# A nanobody against a barrier-to-autointegration factor-like protein

Target, the barrier-to-autointegration factor-like protein of Mercenaria mercenaria: MPSKKVKKFASEPVGNKHVSEVGGIGEKFGKQLEEEDYEYAKDLLIEFMRLGETERRFKRFLGKLLPRANTKHIQDCYESVAGWCDNYPKEKYLLLYPKHESEE

Starting nanobody (both chains are numbered sequentially, without an antibody scheme): QVQLVESGGGLVQAGGSLRLSCAASGFTVNNYNMYWYRQAPGKEREWVAAILAGSNYAEYADSVKGRFTISRDNAKNTVYLQMNSLKPEDTAVYYCYVRIQGEYWGQGTQVTVSA

A model of the two together, with the target as the first chain:
């Protein structure tokens, strides 16, 4: 059963939300992600797409960056990110290439 | 229902070319990022190429850049992988993949590159 934080994240535009607004990512793990250049939630969305939008590759990436995160943290983060991408299929493309809007 | 059917695999000598096709049904390919993956014997499935929704932007794994080209034909609802300058290391089962409320894989098509 997804948490309220996971559901909220996946159902709203991402904008410039801090990475700690992603389900499973609190203040402590958010700081760890910032140190790896993942300050914004959109940075994880971009990485998910660059890893090919699969659960396995994204969870392996998270486990590498956050070795102290438990399986619930990792699952909630994946569900937040994958859920958002499922709900905003056109918007996820714009995250990858925002400077190309004029070439539509 | 979402379905992906790959075809075009086969046996080819090193330096040769093949074109893989992924015929999709149950969704419009132009509306989603479409991916090719491959899995060599005894190895994990690895990402090969992506074509982004609504565009001709493509990305490739380093091991295939300059040799493989992903493309889409919206009229046929089909994604292609043109594979040139094939090497024995490209031997694998190739899978088409899309994420639509979950992961969807085709059955795969075998590509075998002989030295």
């Amino acid at each position: 059963m997804p948490s309220k934080k996971v559901k909220k994240f996946a159902s709203e535009p991402v904008g410039n939300k801090h990475v700690s607004e992603v389900g499973g990512i609190g203040e402590k793990f958010g700081k760890q992600l910032e140190e790896e250049d993942y300050e914004y939630a959109k940075d994880l969305l971009i990485e998910f797409m660059r890893l090919g939008e699969t659960e396995r590759r994204f969870k392996r990436f998270l486990g590498k960056l956050l070795p102290r995160a438990n399986t619930k943290h990792i699952q909630d983060c994946y569900e937040s990110v994958a859920g958002w991408c499922d709900n905003y299929p056109k918007e996820k493309y714009l995250l990858l290439y925002p400077k190309h809007e004029s070439e539509e | 229902q979402v379905q992906l059917v790959e075809s075009g695999g086969g046996l080819v000598q090193a330096g040769g070319s093949l074109r893989l096709s992924c015929a999709a049904s149950g969704f419009t390919v132009n509306n989603y990022n479409m991916y090719w993956y491959r899995q060599a014997p005894g190895k994990e499935r690895e990402w090969v190429a992506a074509i982004l929704a609504g565009s001709n932007y493509a990305e490739y794994a380093d091991s295939v850049k300059g040799r493989f080209t992903i493309s889409r034909d919206n009229a046929k609802n089909t994604v292609y992988l043109q594979m040139n300058s094939l090497k024995p290391e490209d031997t694998a089962v190739y899978y088409c993949y899309v994420r639509i409320q979950g992961e969807y894989w085709g059955q795969g098509t075998q590509v075998t590159v002989s030295a």

Every structure and binding outcome here is a computed prediction rather than a measurement.

## Step 1: Asn31 to Met, Glu103 to Ser

The binder's Asn31, in CDR1, has no lasting target contact. Glu103, in CDR3, rests on target Thr54 and hydrogen-bonds to the backbone of Glu55, despite their like charges.

Predicted binding after these swaps is far weaker, and the starting design remains the incumbent, the best so far. No reliable complex emerges. Serine may be too short to replace Glu103, though either swap could be responsible.

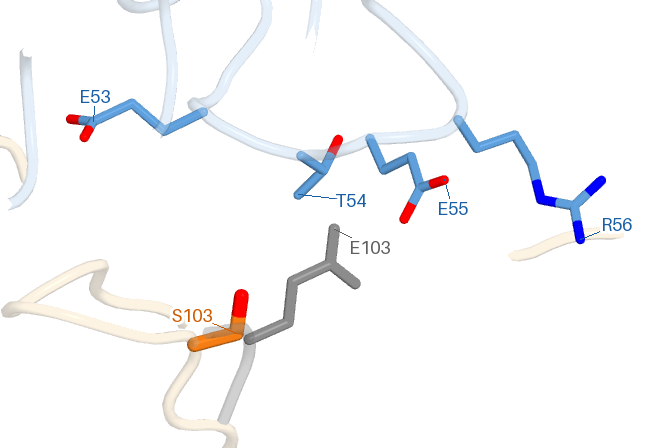
Glu103 to Ser near target Glu53, Thr54, Glu55 and Arg56, with the old side chain gray, the new one orange and target residues blue. These views use one predicted model apiece and draw its polar contacts as dashes; the discussion ignores those that don't recur across predictions.

## Step 2: Tyr97 to Phe, Glu103 to Asn

The binder's Tyr97, in CDR3, lies against target Glu53 and Thr54 and hydrogen-bonds to the Glu53 backbone. Glu103 sits along the same target loop.

Set against the incumbent, this variant is predicted to be a much weaker binder, with no dependable placement. Removing the tyrosine hydroxyl and shortening residue 103 may each loosen the hold on this loop.

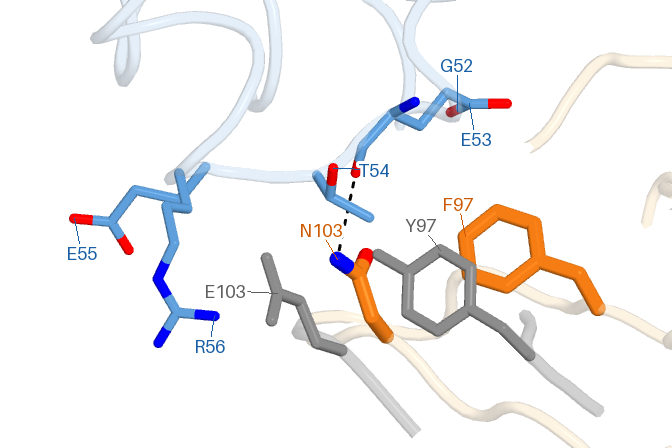
Tyr97 to Phe and Glu103 to Asn, with target residues Gly52 through Arg56.

## Step 3: Asn33 to Leu, Leu52 to Ile

In CDR1, Asn33 hydrogen-bonds to target Glu53. In CDR2, Leu52 nestles against the target's Tyr93, Leu96 and Tyr97.

These swaps send computed binding sharply down, leaving the binder's position uncertain. A leucine side chain cannot make the asparagine's hydrogen bond, and isoleucine's branching near the backbone may fit poorly.

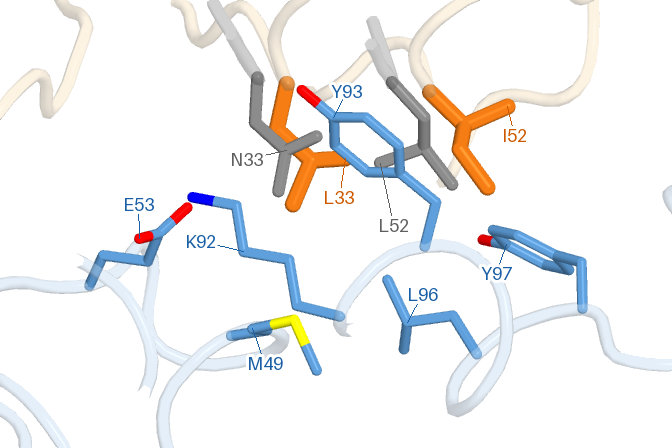
Asn33 to Leu and Leu52 to Ile, with target Glu53, Tyr93, Leu96 and Tyr97.

## Step 4: Ser55 to Ala, Gln101 to Arg

Ser55, in CDR2, leans on target Tyr93, while Gln101, in CDR3, only grazes target Asp86.

The predicted effect on binding is about neutral, so the incumbent stays. Ala55 lies against target Tyr97, and Arg101 contacts Asp86 and hydrogen-bonds to Asn87. The binder's Tyr57, however, loses its hydrogen bond to target His100, so gains and losses may cancel.

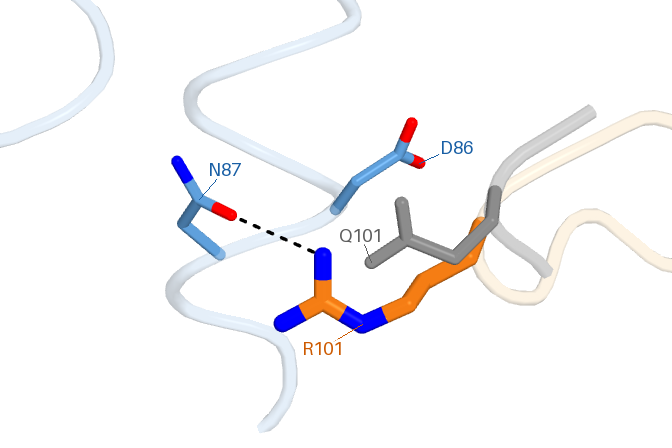
Gln101 to Arg beside target Asp86 and Asn87.

## Step 5: Asn33 to Phe, Tyr35 to Phe

Both CDR1 residues hydrogen-bond to target Glu53. Tyr35 also bonds to the Met49 backbone and lies over Gly52 and Glu53.

Predicted affinity is greatly reduced, and no convincing complex forms. Phenylalanine has no polar side-chain group, so the pair plausibly deprives the Glu53 carboxylate of partners.

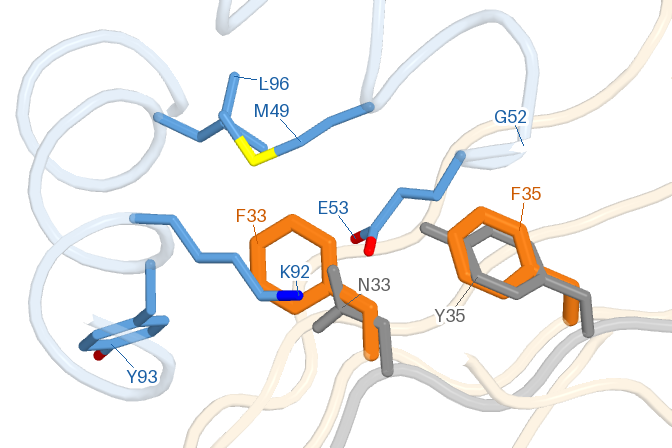
Asn33 to Phe and Tyr35 to Phe, with target Met49, Gly52, Glu53 and Tyr93.

## Step 6: Ala53 to Val, Tyr97 to Ile

Ala53, in CDR2, just brushes target Tyr93. The binder's Tyr97 covers target Glu53 and Thr54.

Modelled binding after these swaps is much weaker, with no trustworthy placement. Isoleucine lacks both the flat ring and the hydroxyl that tyrosine presents to the loop, though the valine could also contribute.

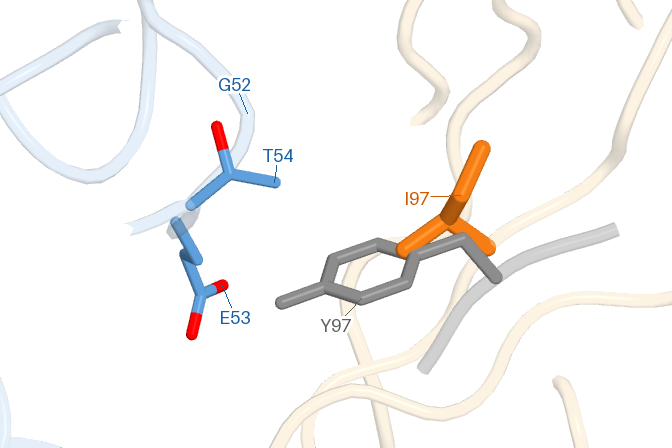
Tyr97 to Ile on the binder, beside target Gly52, Glu53 and Thr54.

## Step 7: Tyr35 to Phe, Tyr57 to Trp

Tyr35 bonds to target Met49 and Glu53. Tyr57, in CDR2, sits against target Tyr97 and His100, hydrogen-bonding to the histidine.

Compared with the incumbent, the variant is expected to bind far more weakly, and its position is unresolved. Each swap removes a hydroxyl and tryptophan adds bulk, but their effects cannot be separated.

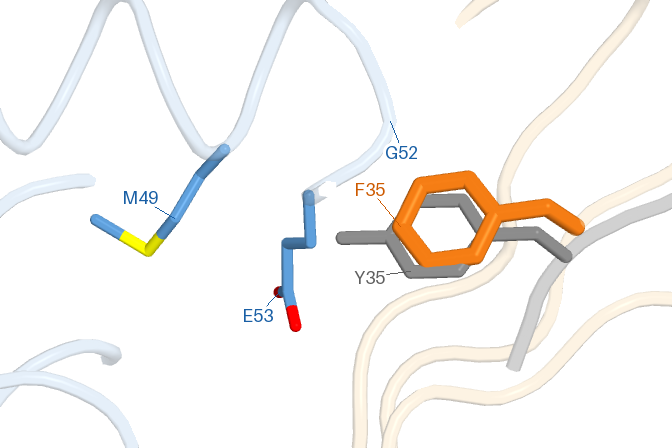
Tyr35 to Phe near target Met49, Gly52 and Glu53.

## Step 8: Gly102 to Pro

Gly102, in CDR3, makes only glancing contact with target Asp86.

Proline here takes predicted binding steeply down, and no reliable complex is found. So faint a contact does not explain this. Proline restricts the backbone and may distort the loop carrying Arg99, which forms a salt bridge with target Asp86.

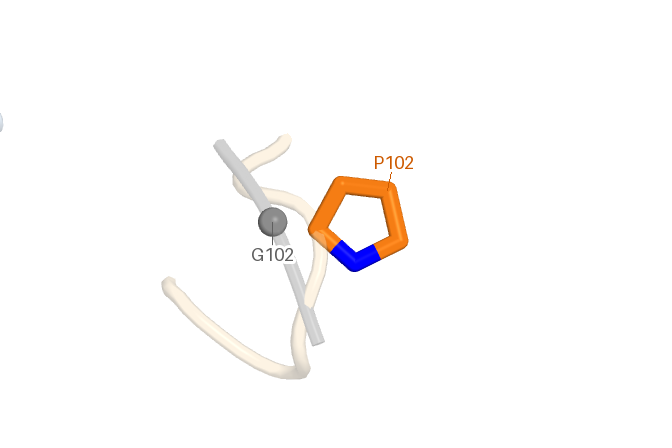
Gly102 to Pro laid onto the earlier design's pose, with no target residue near enough to draw.

## Step 9: Asn33 to Ala, Leu52 to Met

Asn33 is a hydrogen-bond partner of target Glu53, and Leu52 meets the target's Tyr93, Leu96 and Tyr97.

The computed effect on binding is strongly negative, with no credible docking arrangement. Methionine stays hydrophobic whereas alanine abandons the hydrogen bond, making position 33 the likelier cause, although it is never changed alone.

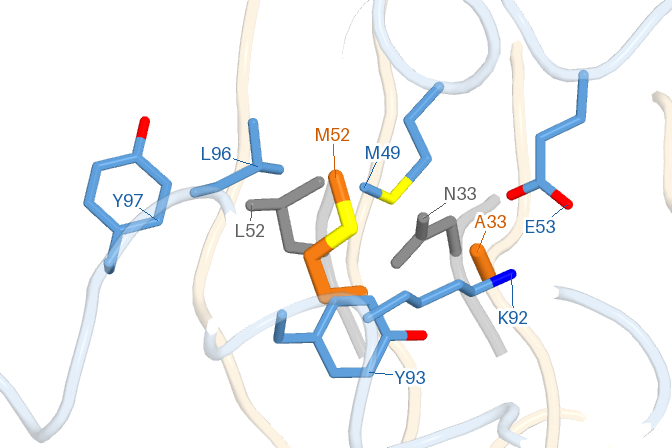
Leu52 to Met and Asn33 to Ala, with target Glu53, Tyr93, Leu96 and Tyr97.

## Step 10: Tyr35 to Arg, Gln101 to Arg

Tyr35 lies over target Gly52 and Glu53, while Gln101 skims target Asp86.

Predicted affinity falls far below the incumbent's, and the binder has no clear placement. Arg101 is tolerated in step 4, so suspicion falls on Arg35. A charge complementary to Glu53 apparently cannot replace tyrosine's fit.

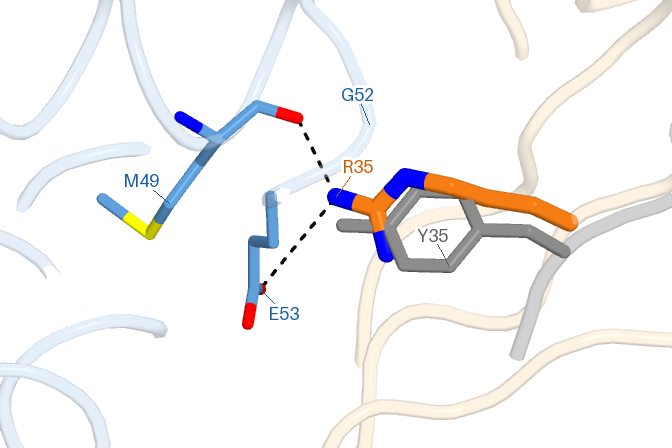
Tyr35 to Arg near target Met49, Gly52 and Glu53.

## Step 11: Ala53 to Gln, Gly54 to Met

In CDR2, Ala53 scarcely reaches target Tyr93, and Gly54 has no consistent target contact.

Predicted binding after these swaps is stronger, and both pass into the new incumbent. Gln53 hydrogen-bonds to the backbone of target Pro89, and both new side chains rest on Tyr93. Longer residues seem to fill unused space beside this helix, though neither can take the credit alone.

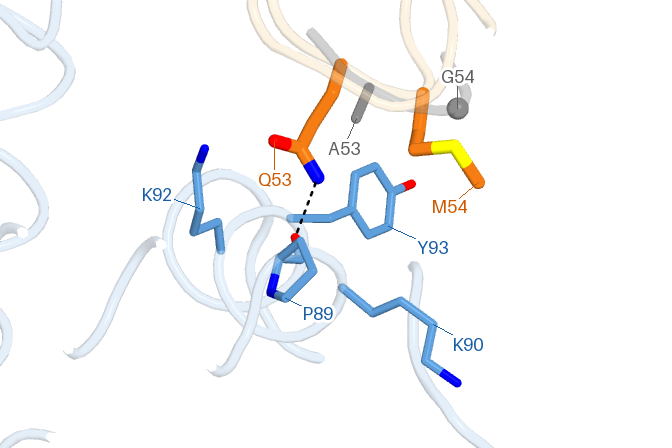
Ala53 to Gln and Gly54 to Met, with target Pro89, Lys90, Lys92 and Tyr93.

## Step 12: Tyr35 to Met, Gly102 to Phe

Tyr35 bonds to target Met49 and Glu53, and Gly102 sits at the fringe of target Asp86.

Against the new incumbent, this variant is modelled as a far weaker binder, without a dependable complex. Methionine gives up the ring and hydroxyl, while phenylalanine may crowd a turn suited to glycine.

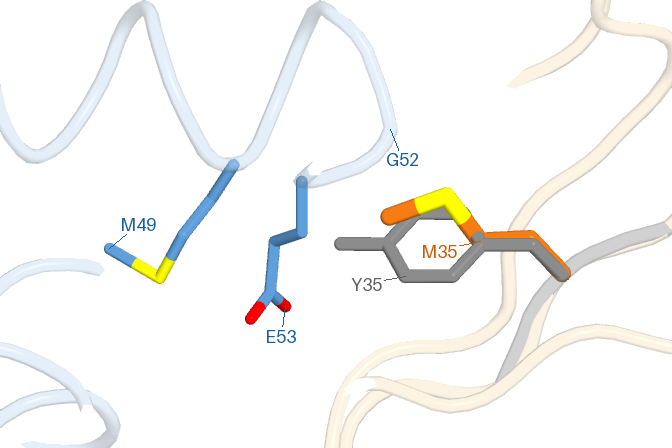
Tyr35 to Met laid onto the earlier design's pose, with target Met49, Gly52 and Glu53.

## Step 13: Tyr35 to Phe

This swap removes only the hydroxyl through which Tyr35 bonds to target Glu53 and the Met49 backbone.

Computed binding is down relative to the incumbent. Phe35 still lies over Gly52 and Glu53, but the hydrogen bonds are gone. The ring appears sufficient to keep the binder in place here, with the hydroxyl adding predicted strength. The larger losses in steps 5 and 7 may reflect their accompanying swaps or the earlier CDR2.

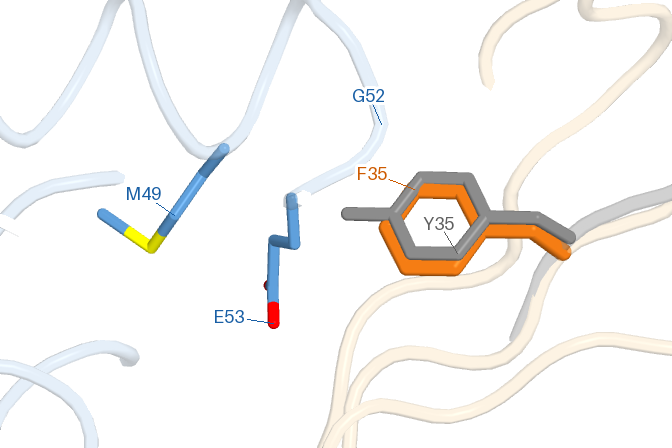
Tyr35 to Phe beside target Met49, Gly52 and Glu53.

## Step 14: Tyr35 to Asp

Here both the hydroxyl and the ring covering target Gly52 and Glu53 are replaced.

The predicted effect on binding is severely negative, and no reliable placement survives. Aspartate is short and probably brings negative charge near Glu53. Every non-aromatic replacement at this position accompanies a large loss, suggesting that shape matters alongside hydrogen bonding.

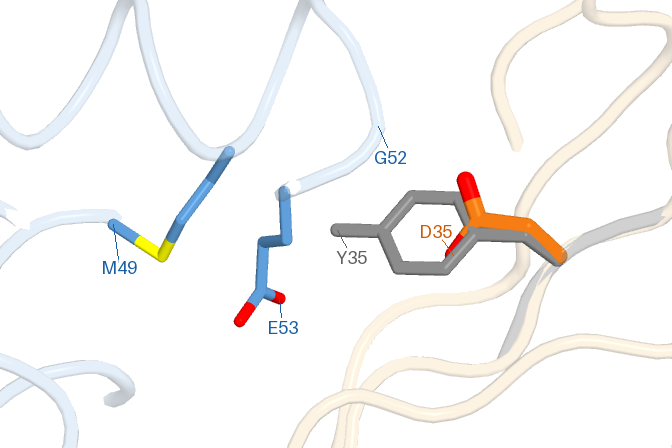
Tyr35 to Asp laid onto the earlier design's pose, with target Met49, Gly52 and Glu53.

## Step 15: Asn31 to Asp, Gln101 to Lys

Asn31 still has no stable target contact. In the incumbent, Gln101 rests on target Asp86 and hydrogen-bonds to its backbone.

Predicted affinity improves, and both swaps are carried forward. Asp31 lightly touches target Pro89, while Lys101 lies against Asp86 and bonds to it through the lysine's own backbone. These modest changes do not clearly explain the gain. Positive charge near Asp86 may help, but no salt bridge appears, and the step containing Arg101 alongside Ala55 brings no benefit.

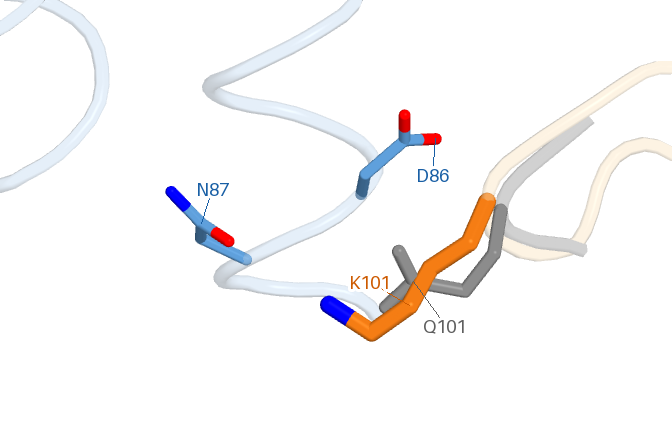
Gln101 to Lys beside target Asp86 and Asn87.

## Step 16: Leu52 to Phe

Leu52, in CDR2, now sits against the target's Leu96 and Tyr97.

Modelled binding after this swap is stronger, and Phe52 joins the incumbent. It keeps Leu96 and trades Tyr97 for Met49 and Arg50. The binder's Glu59 also settles against Arg50, while Gln53 loses contact with target Lys92. The broad ring probably fills the space between the target's helices better than leucine does.

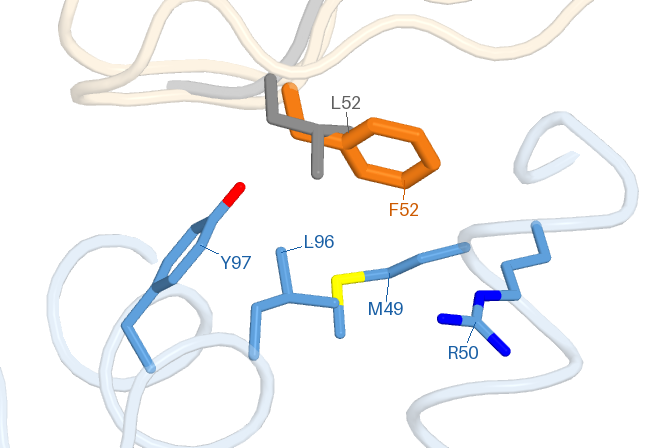
Leu52 to Phe among target Met49, Arg50, Leu96 and Tyr97.

## Step 17: Phe52 to Asn, Glu103 to Ile

Phe52 contacts target Met49, Arg50 and Leu96. Glu103 lies on target Thr54 and bonds to the Glu55 backbone.

The variant is predicted to bind far more weakly than the incumbent, with no convincing complex. Asparagine is small and polar for a largely hydrophobic site, and isoleucine's side chain cannot hydrogen-bond. Either could account for the loss.

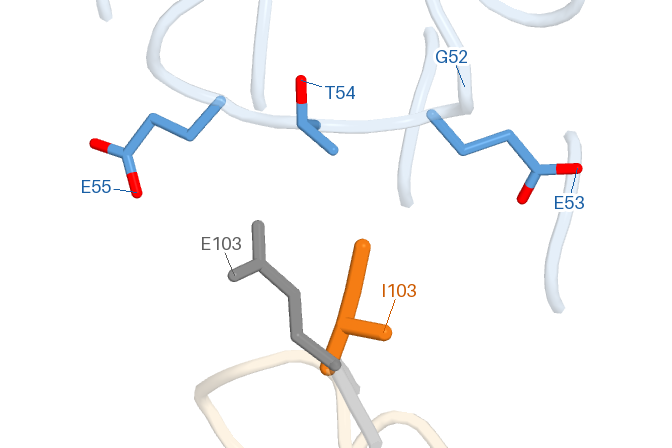
Glu103 to Ile near target Gly52, Glu53, Thr54 and Glu55.

## Step 18: Glu59 to Tyr

Glu59, in CDR2, lies against target Arg50 and forms a salt bridge with it.

Tyrosine here brings predicted binding down, so the incumbent stands. Tyr59 still touches Arg50, but the salt bridge disappears, as does Phe52's contact with that arginine. The acid seems both to pair with Arg50 and to hold it beside the phenylalanine.

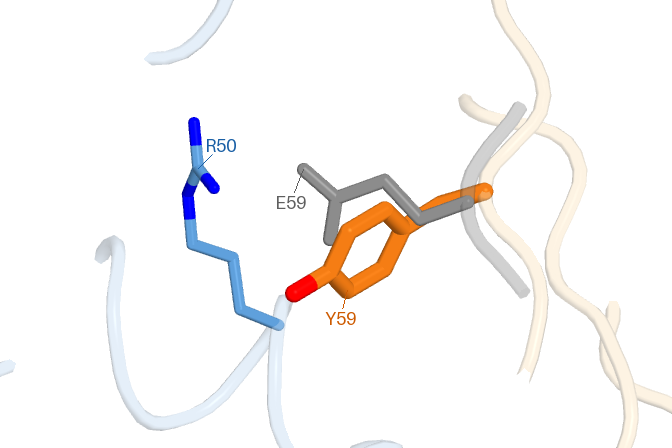
Glu59 to Tyr beside target Arg50.

## What this target wants from a binder

The best design, from step 16, carries Asp31, Phe52, Gln53, Met54 and Lys101. It is predicted to bind far better than the start, with a confidently modelled interface.

Final sequence: QVQLVESGGGLVQAGGSLRLSCAASGFTVNDYNMYWYRQAPGKEREWVAAIFQMSNYAEYADSVKGRFTISRDNAKNTVYLQMNSLKPEDTAVYYCYVRIKGEYWGQGTQVTVSA

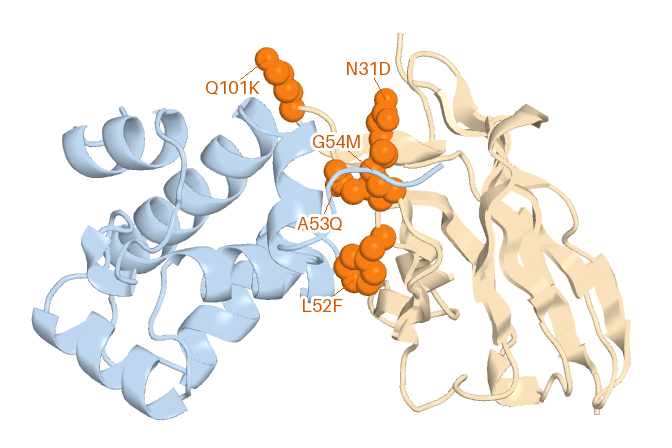
The final complex, with the target pale blue, the binder pale orange and side chains that differ from the start as orange spheres.

Around the target's Gly52–Thr54 loop, the predictions favor hydrogen-bonding side chains: the binder's Asn33, Tyr35, Tyr97 and Glu103. The evidence is firmest for Tyr35, since the others change only in pairs. Framework Tyr37 and Trp105 also contact this loop, but are untested.

In CDR2, they favor an aromatic ring at 52 against target Met49, Arg50 and Leu96, an acid at 59 for Arg50, and the longer Gln53 and Met54 together against Tyr93.

At target Asp86, the favored design has Arg99 and Lys101, the latter gained together with Asp31. Arg99's salt bridge, like those from framework Glu44 to target Arg56 and Arg60, is never tested by a swap.

The predictions argue against replacing Tyr35, stripping polar groups from around the target loop, putting proline at 102, or trading the Arg50 salt bridge for aromatic contact alone.